# A helical minibinder on a Brochothrix protein-tyrosine-phosphatase

The surface covered by this minibinder is a patch of loops and short helical stretches on a protein-tyrosine-phosphatase from Brochothrix. It presents exposed tyrosine and tryptophan rings, interspersed with leucines and acidic side chains. All structures and binding effects described here come from computation, not measurement.

Target sequence: MTQPNVLFVCLGNICRSTMAEAIFRNETIVRNLNYISDSAGTGDWHIGKEPHSGTREKLIENNISYADIYARQINVKDFDVYDYIIAMDSQNLKDIQALAPSNYIGELHTLLHFSPNTNLVDVPDPYYTWDFQETFNLITDAMPGLFNALQKNSK

Starting binder sequence: GEEEEEDEELEELEEELEELMEAFRRIFREYRAARRRDRESGSPESRREFEELNERYRAAKSKLRNVHVAVYRLEKARERREERRRRRQ

Folding the sequences together gives this model.
């Protein structure tokens, strides 16, 4: 039985994708599961930086650890490692698709693909909206659907 | 020279970025309000208003991202020039 590995991707890898990784990691522990996850950016501007202060504050408020989460850029080698590559928005998805090898057989989706009953496609970038709570809520609401998909494909 | 022209371009783009962020926040608030009204009302008028604001919101987001990426590229170019100078000293 093979556990799928999950990569969360946004533009800078300091706001949305690091928040998603932290929330996902916490849910894995809560659900007594052992999924491997990481996050990355399509850009290279923040490599080595910890999550944005707004992301850190929101995670702390919810007792979610961001230990060992640092920004990096997505690499073609990630397609050999991750079975699910989850974009925070449509543009992130397009950028990932442009990088993906033609023989990649993993799953490429936006995060909100896994949310039931939402008319949104994109997780808003709180760097621009100044609303880290809305971003946190949208990411959290997508987790049950994501975990359901991961568990069906574990077998 | 070339370095001075890039620094002037960076300053202009940084000013534009600030203006675009302010404009984006206004459009985003309108977009969220229209989205809420469409979900609550469901009328053809509320649907059309939401679709029009969604178009403006997506355009503003795209322009903001493009200018922000340009700012980052010039900042990185400046950092690399400064690092090369320090190594030669």
């Amino acid at each position: 039985m093979t556990q799928p590995n999950v990569l969360f991707v946004c533009l800078g890898n300091i706001c949305r994708s690091t928040m998603a990784e932290a929330i996902f990691r916490n849910e894995t522990i809560v659900r007594n599961l052992n999924y491997i996850s990481d996050s990355a950016g399509t850009g290279d501007w923040h490599i080595g930086k910890e999550p944005h202060s707004g992301t850190r504050e929101k995670l702390i408020e919810n007792n979610i650890s961001y230990a060992d989460i640092y920004a990096r850029q997505i690499n073609v080698k990630d397609f050999d490692v991750y079975d699910y590559i989850i974009a925070m928005d449509s543009q992130n998805l397009k950028d990932i698709q442009a990088l993906a090898p033609s023989n990649y057989i993993g799953e490429l989706h936006t995060l909100l693909h896994f949310s039931p009953n939402t008319n949104l496609v994109d997780v808003p970038d709180p760097y621009y909206t100044w609303d880290f709570q809305e971003t946190f809520n949208l990411i959290t609401d997508a987790m049950p659907g994501l975990f359901n998909a991961l568990q069906k494909n574990s077998k | 020279g070339e370095e001075e022209e890039e620094d002037e371009e960076l300053e202009e783009l940084e000013e534009e970025l600030e203006e675009l962020m302010e404009a984006f926040r206004r459009i985003f608030r309108e977009y969220r309000a229209a989205r809420r009204r469409d979900r609550e009302s469901g009328s053809p008028e509320s649907r059309r208003e939401f679709e029009e604001l969604n178009e403006r919101y997506r355009a503003a987001k795209s322009k903001l991202r493009n200018v922000h990426v340009a700012v980052y590229r010039l900042e990185k170019a400046r950092e690399r020039r400064e690092e090369r100078r320090r190594r030669r000293q």

The 89-residue binder meets the target with two helices. From the first, M21, F24, R25 and F28 gather around target Y128 and T129, while R32 and R35 pair with target carboxylates. From the second, L64 and H68 also meet target Y128, and V69 and Y72 rest on target W45. Each step makes replacements in the parent sequence, the best design up to that point, and is judged against it.

## Step 1: F28Y + K61N

F28Y + K61N is expected to improve binding greatly. In the first helix, F28 lies against target P124 and T129. Tyrosine keeps a ring on T129 and adds a hydrogen bond to target D131. In the second helix, N61 gives up the lysine's salt bridge to target D122 and only grazes target Y128, while binder Y72 loses its hydrogen bond to target H46. The new hydroxyl is a plausible source of the gain, although the replacements are not tested separately. Both are carried forward.

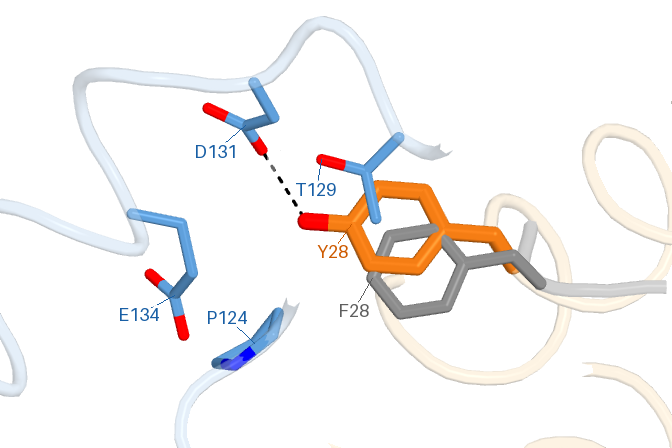
F28Y beside target P124, T129, D131 and E134, with the old side chain in gray, the new one in orange and target residues in blue. Dashes in these pictures mark polar contacts in a single prediction; a bond that most other predictions lack is treated as absent in the text.

## Step 2: F24L + V69I + R73D

Predicted affinity following F24L + V69I + R73D turns out higher. L24 covers target Y128 and T129 as phenylalanine does, I69 stays on target W45, and D73 brushes that tryptophan where arginine has no lasting partner. Binder Y28, Y31 and Y57 gain contact with target P124, L120 and T129, respectively, which suggests that the helices settle more closely. This variant becomes the parent sequence.

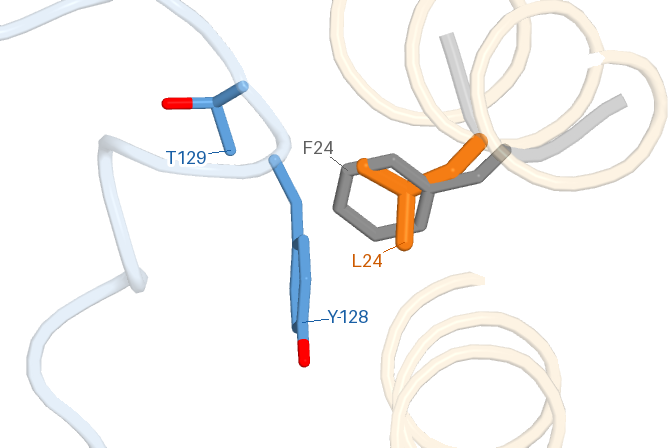
F24L beside target Y128 and T129.

## Step 3: L17F + M21A + Y72L

With L17F + M21A + Y72L in place, the binder is predicted to hold the target more tightly. F17 reaches target Y128, which leucine does not, while A21 withdraws from it, so an aromatic contact takes over from a methionine one helical turn away. L72 retains target W45 but drops the tyrosine's contact with target H46, and binder R25 gains packing against target W130. Better enclosure of the target's rings may explain the result. All three replacements are kept.

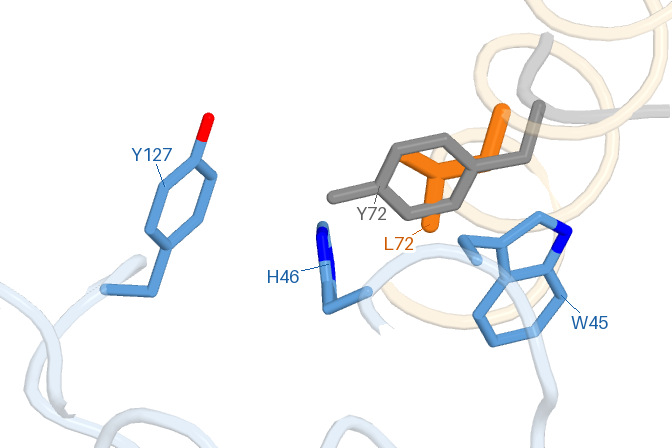
Y72L beside target W45, H46 and Y127.

## Step 4: E40A + R58L + L64V

When E40A + R58L + L64V is introduced, the modelled complex is about as tight as before. Binder position 40 has no partner either way, and V64 still touches target Y128. L58 forfeits the arginine's hydrogen bond to target S90 and salt bridge to target D122. Either these bonds add little, or new ones from binder R35 and R39 to target T118 and N117 compensate. The parent sequence stands.

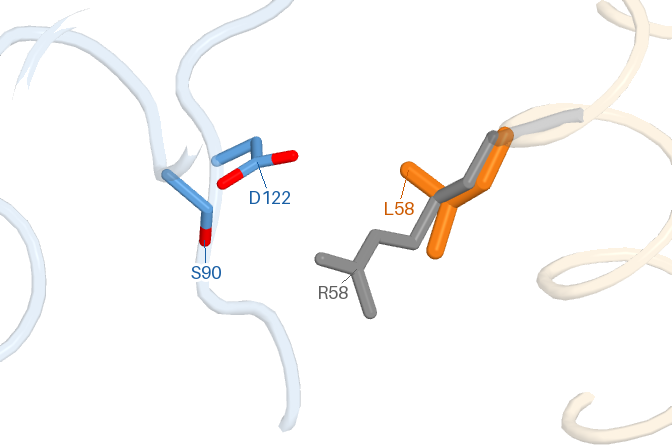
R58L beside target S90 and D122.

## Step 5: Y57E + L72K + K76E

Y57E + L72K + K76E is expected to weaken binding. E76 turns a salt bridge with target D44 into a meeting of like charges, and E57 replaces a lightly touching ring with a carboxylate near target D122. K72 remains on target W45, but binder Y28 loses its bond to target D131. Repulsion from the acidic surface probably contributes, and the variant is set aside.

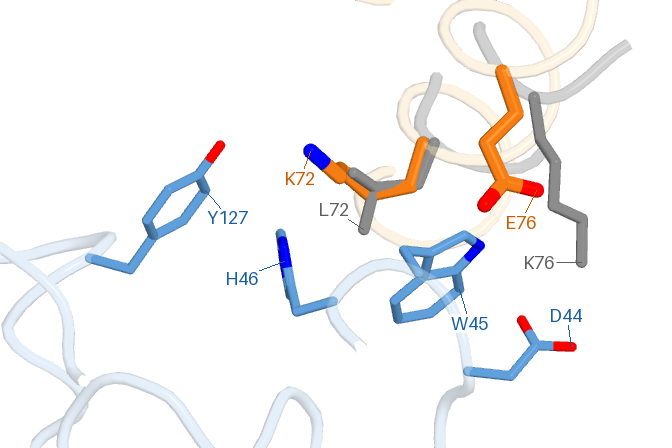
L72K and K76E beside target D44, W45, H46 and Y127.

## Step 6: R39L + L64V

Computed affinity following R39L + L64V is essentially unchanged. R39 has no stable partner, and leucine merely skims target N117 and N119. Valine again preserves the contact with target Y128, although binder L24 slips off target T129. Position 64 appears to tolerate a smaller aliphatic group, but neither replacement is kept.

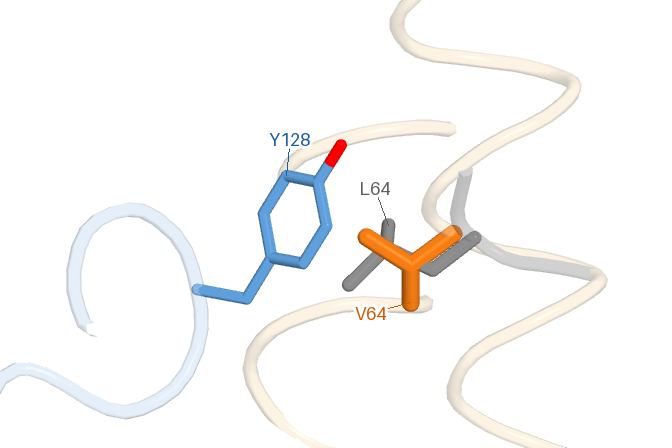
L64V beside target Y128.

## Step 7: A23E + R78L

Carrying A23E + R78L, the binder is predicted to bind much as before. Neither position engages the target with its old or new side chain, which fits the lack of effect. The parent sequence is retained.

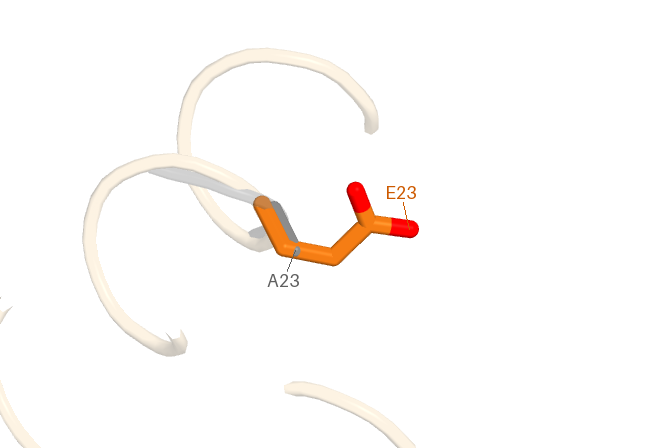
A23E, with no target residue near enough to be drawn.

## Step 8: Y31E + R32M + R65Y

When Y31E + R32M + R65Y is introduced, the complex is of similar predicted strength. E31 retains little of the tyrosine's contact with target L120. M32 still lies against target E134 but cannot form the arginine's salt bridges to it and to target D131. Y65 preserves packing with target L11 and Q91 and exchanges a salt bridge to target D95 for a hydrogen bond. The charges at binder positions 32 and 65 thus seem dispensable in this combination. The parent sequence stays.

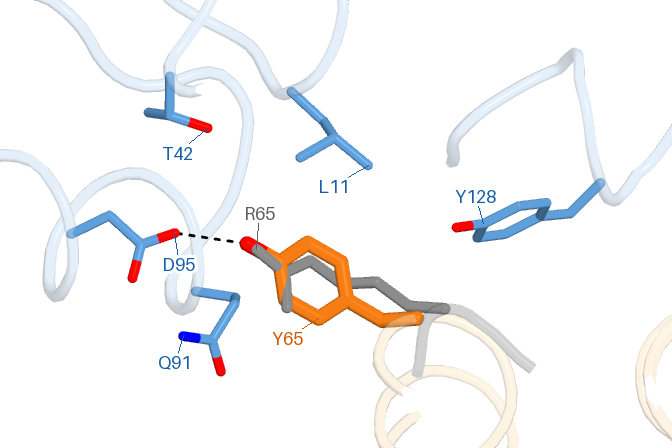
R65Y among target L11, Q91, D95 and Y128.

## Step 9: R65S + L72A

R65S + L72A is expected to loosen binding. Serine touches target Y128 but loses the arginine's reach to target L11, Q91 and D95. Alanine still meets target W45, with less surface to offer than leucine. Since tyrosine is tolerated at binder position 65, lost bulk at one or both sites is a likelier cause than lost charge. The pair is dropped.

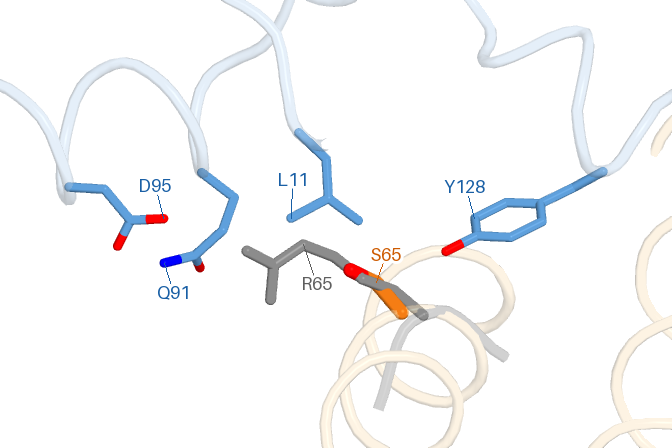
R65S among target L11, Q91, D95 and Y128.

## Step 10: Y57M + L64W + L72K

Predicted affinity following Y57M + L64W + L72K is far lower. M57 settles on target P124, K72 stays on target W45, and W64 adds target Y127 to the leucine's contact with Y128. Meanwhile the first helix loses ground: F17 leaves target Y128, and L24 and R25 leave target T129. The large indole may wedge that helix away, though binder D73 also moves close to the like-charged target D44. The variant is discarded.

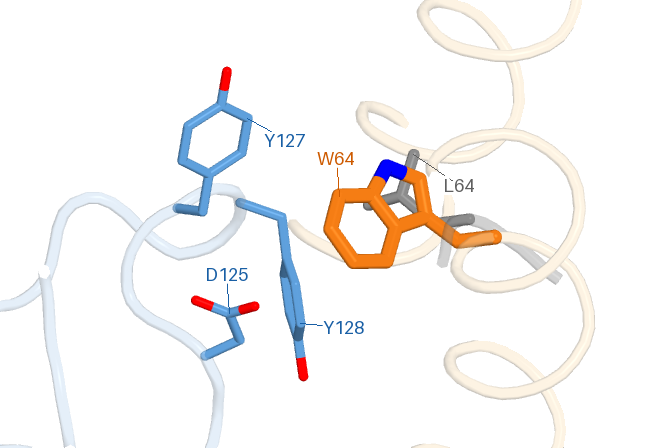
L64W beside target D125, Y127 and Y128.

## Step 11: F17L + R25K + L72F

With F17L + R25K + L72F, the binder is predicted to bind much more loosely. L17 falls short of target Y128. R25 bonds to the backbone of that tyrosine and lies along target T129 and W130, whereas lysine, lacking the flat guanidinium group, only grazes Y128. F72 extends from target W45 to H46 and Y127, but this wider contact does not rescue the variant, which is not kept.

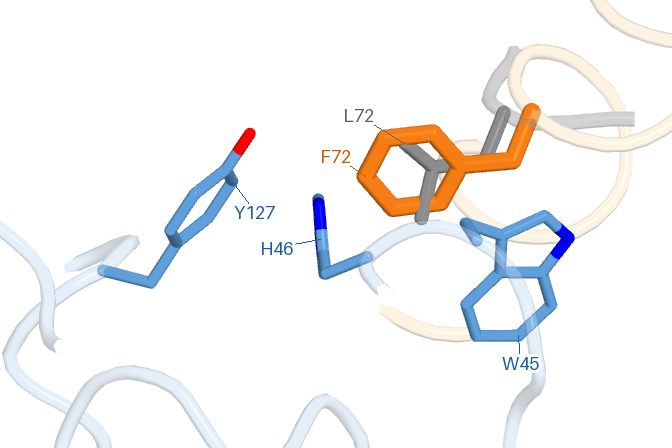
L72F beside target W45, H46 and Y127.

## Step 12: R35M + L72V + D73E

When R35M + L72V + D73E is introduced, the modelled complex is weaker. M35 keeps target L120 but loses the salt bridge to target E134. V72 still touches target W45, whereas E73 loses the hydrogen bond that aspartate makes to it in the parent sequence. Binder I69 also parts from target L11. The missing polar bonds may account for the decline, and the parent sequence stands.

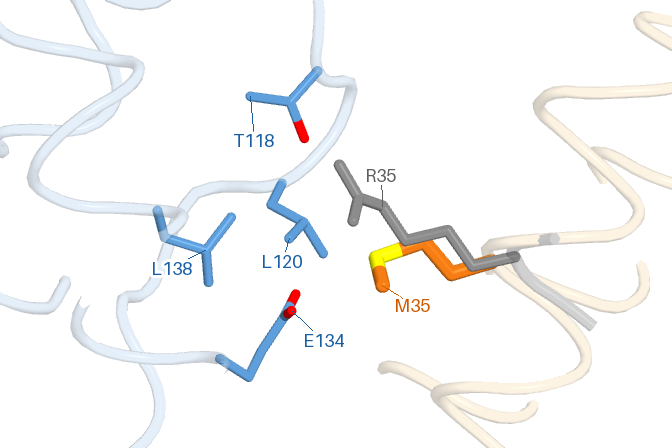
R35M among target T118, L120, E134 and L138.

## Step 13: R25K + Y28I + F50W

R25K + Y28I + F50W is expected to weaken binding sharply. Lysine again misses the backbone of target Y128. I28 retains target T129 but loses P124 and D131, and W50 retains target N119 but loses L120. The salt bridge from binder R35 to target E134 disappears too. Much of the first helix's grip seems to be undone, and none of these replacements is kept.

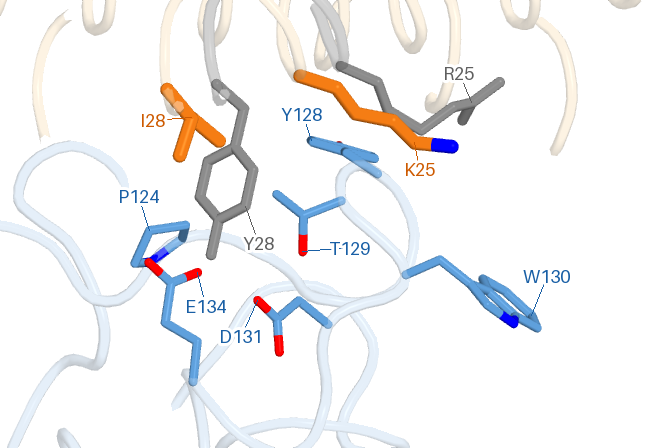
Y28I and R25K beside target P124, Y128, T129, W130 and D131.

## Step 14: L24F + R35I + H68I

Computed affinity following L24F + R35I + H68I turns out much lower. F24 touches target Y128 but no longer T129, and I35 keeps target L120 without the salt bridge to E134. I68 holds target Y127 but loses the histidine's packing and hydrogen bond with Y128. Binder Y28 and R32 both release target D131, which suggests a shift in the whole pose. The variant is set aside.

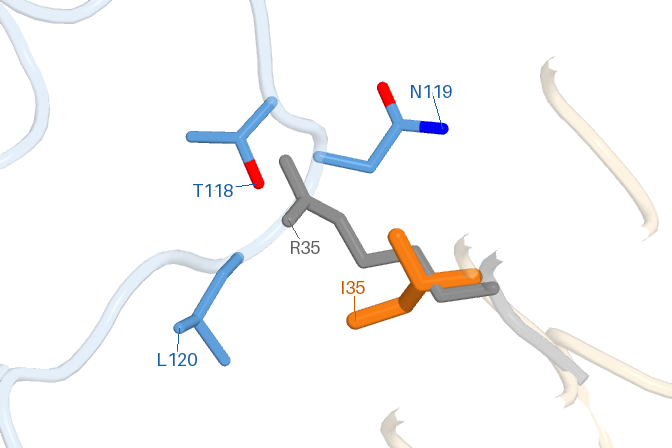
R35I near target T118, N119 and L120, with the old binder superimposed on the new pose.

## Step 15: R25F + Y28K

Bearing R25F + Y28K, the binder is predicted to hold the target far more loosely. The replacements remove the groups that bond to the backbone of target Y128 and to target D131. The variant cannot be placed reliably on the target, so what the new side chains touch is unknown. The parent sequence is retained.

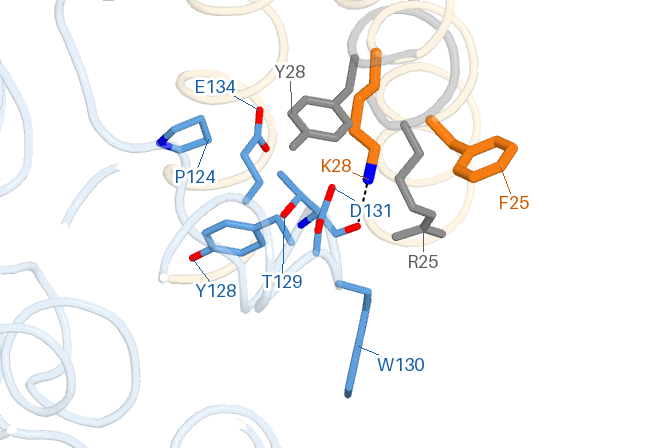
Y28K and R25F with target P124, Y128, T129, W130 and D131.

## Step 16: R29K + R58E + E79R

When R29K + R58E + E79R is introduced, the predicted strength of the complex is hardly different. Binder position 29 remains out of contact, and R79 just reaches target W45. E58 abandons the arginine's bonds to target S90 and D122 and puts a like charge beside the latter. The contacts do not explain why this costs so little, though step 4 also finds the position tolerant. Nothing is carried forward.

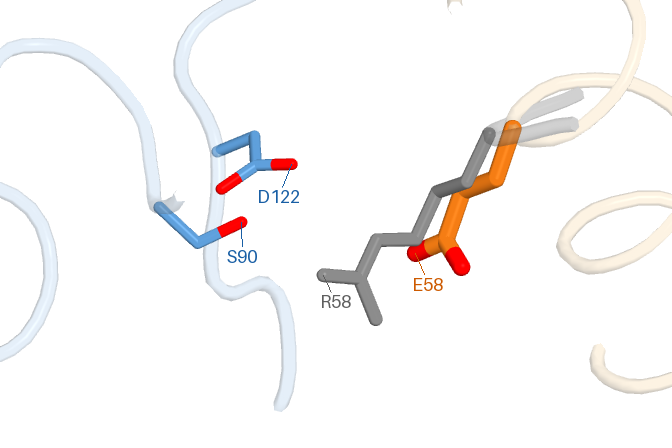
R58E beside target S90 and D122.

## Step 17: F17W + Y57D + K76Y

F17W + Y57D + K76Y is expected to weaken binding greatly. It enlarges the ring that meets target Y128, puts an acid where tyrosine skims target D125, and removes the salt bridge to target D44. Any of these could contribute, but the modelled arrangement is too uncertain to reveal new contacts. The variant is discarded.

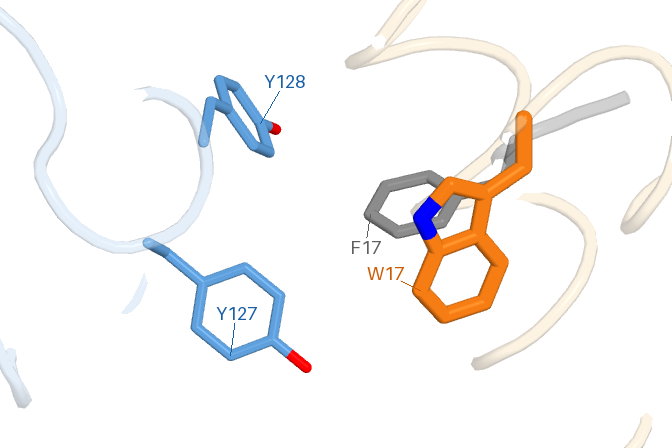
F17W beside target Y127 and Y128, with the variant superimposed on the earlier design's pose.

## The resulting design

The best design is the one from step 3, carrying L17F + M21A + F24L + F28Y + K61N + V69I + Y72L + R73D. It is predicted to bind far better than the starting binder, and its interface is modelled with confidence.

Final binder sequence: GEEEEEDEELEELEEEFEELAEALRRIYREYRAARRRDRESGSPESRREFEELNERYRAANSKLRNVHIAVLDLEKARERREERRRRRQ

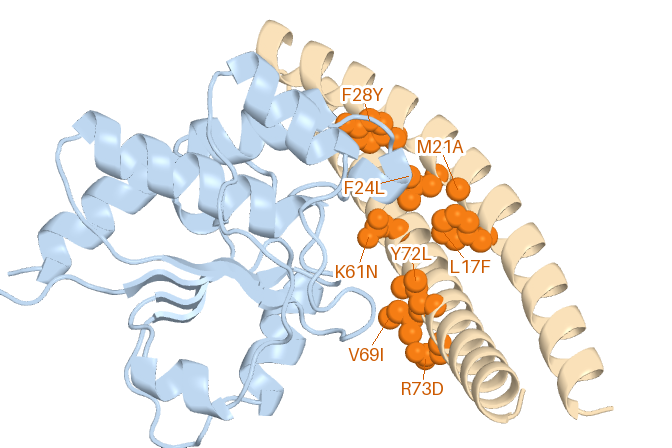
The final complex, with the target in pale blue, the binder in pale orange and side chains that differ from the start as orange spheres.

## What the target asks of a binder

Because replacements arrive in groups, preferences at single positions are inferences. The predictions favor a close enclosure of target Y128 and T129: phenylalanine at binder position 17, leucine at 24, a modest aliphatic side chain at 64 and a hydrogen-bonding histidine at 68. They also favor residues that both pack and bond, namely arginine at 25 for the backbone of target Y128, tyrosine at 28 for target D131, and arginine at 35 for target L120 and E134.

Around target W45, the favored set is isoleucine at binder position 69, leucine at 72 and aspartate at 73, with lysine at 76 facing target D44. Binder position 65 suits a long side chain, arginine or tyrosine, that reaches target L11, Q91 and D95. Binder positions 31, 32 and 58 are more forgiving, as are those tested outside the interface.

The predictions disfavor combinations that replace binder R25 or Y28, put tryptophan at 64, or trim 65 and 72 together. They also disfavor variants with acids at binder positions 57 and 76, which lie near the target's own carboxylates.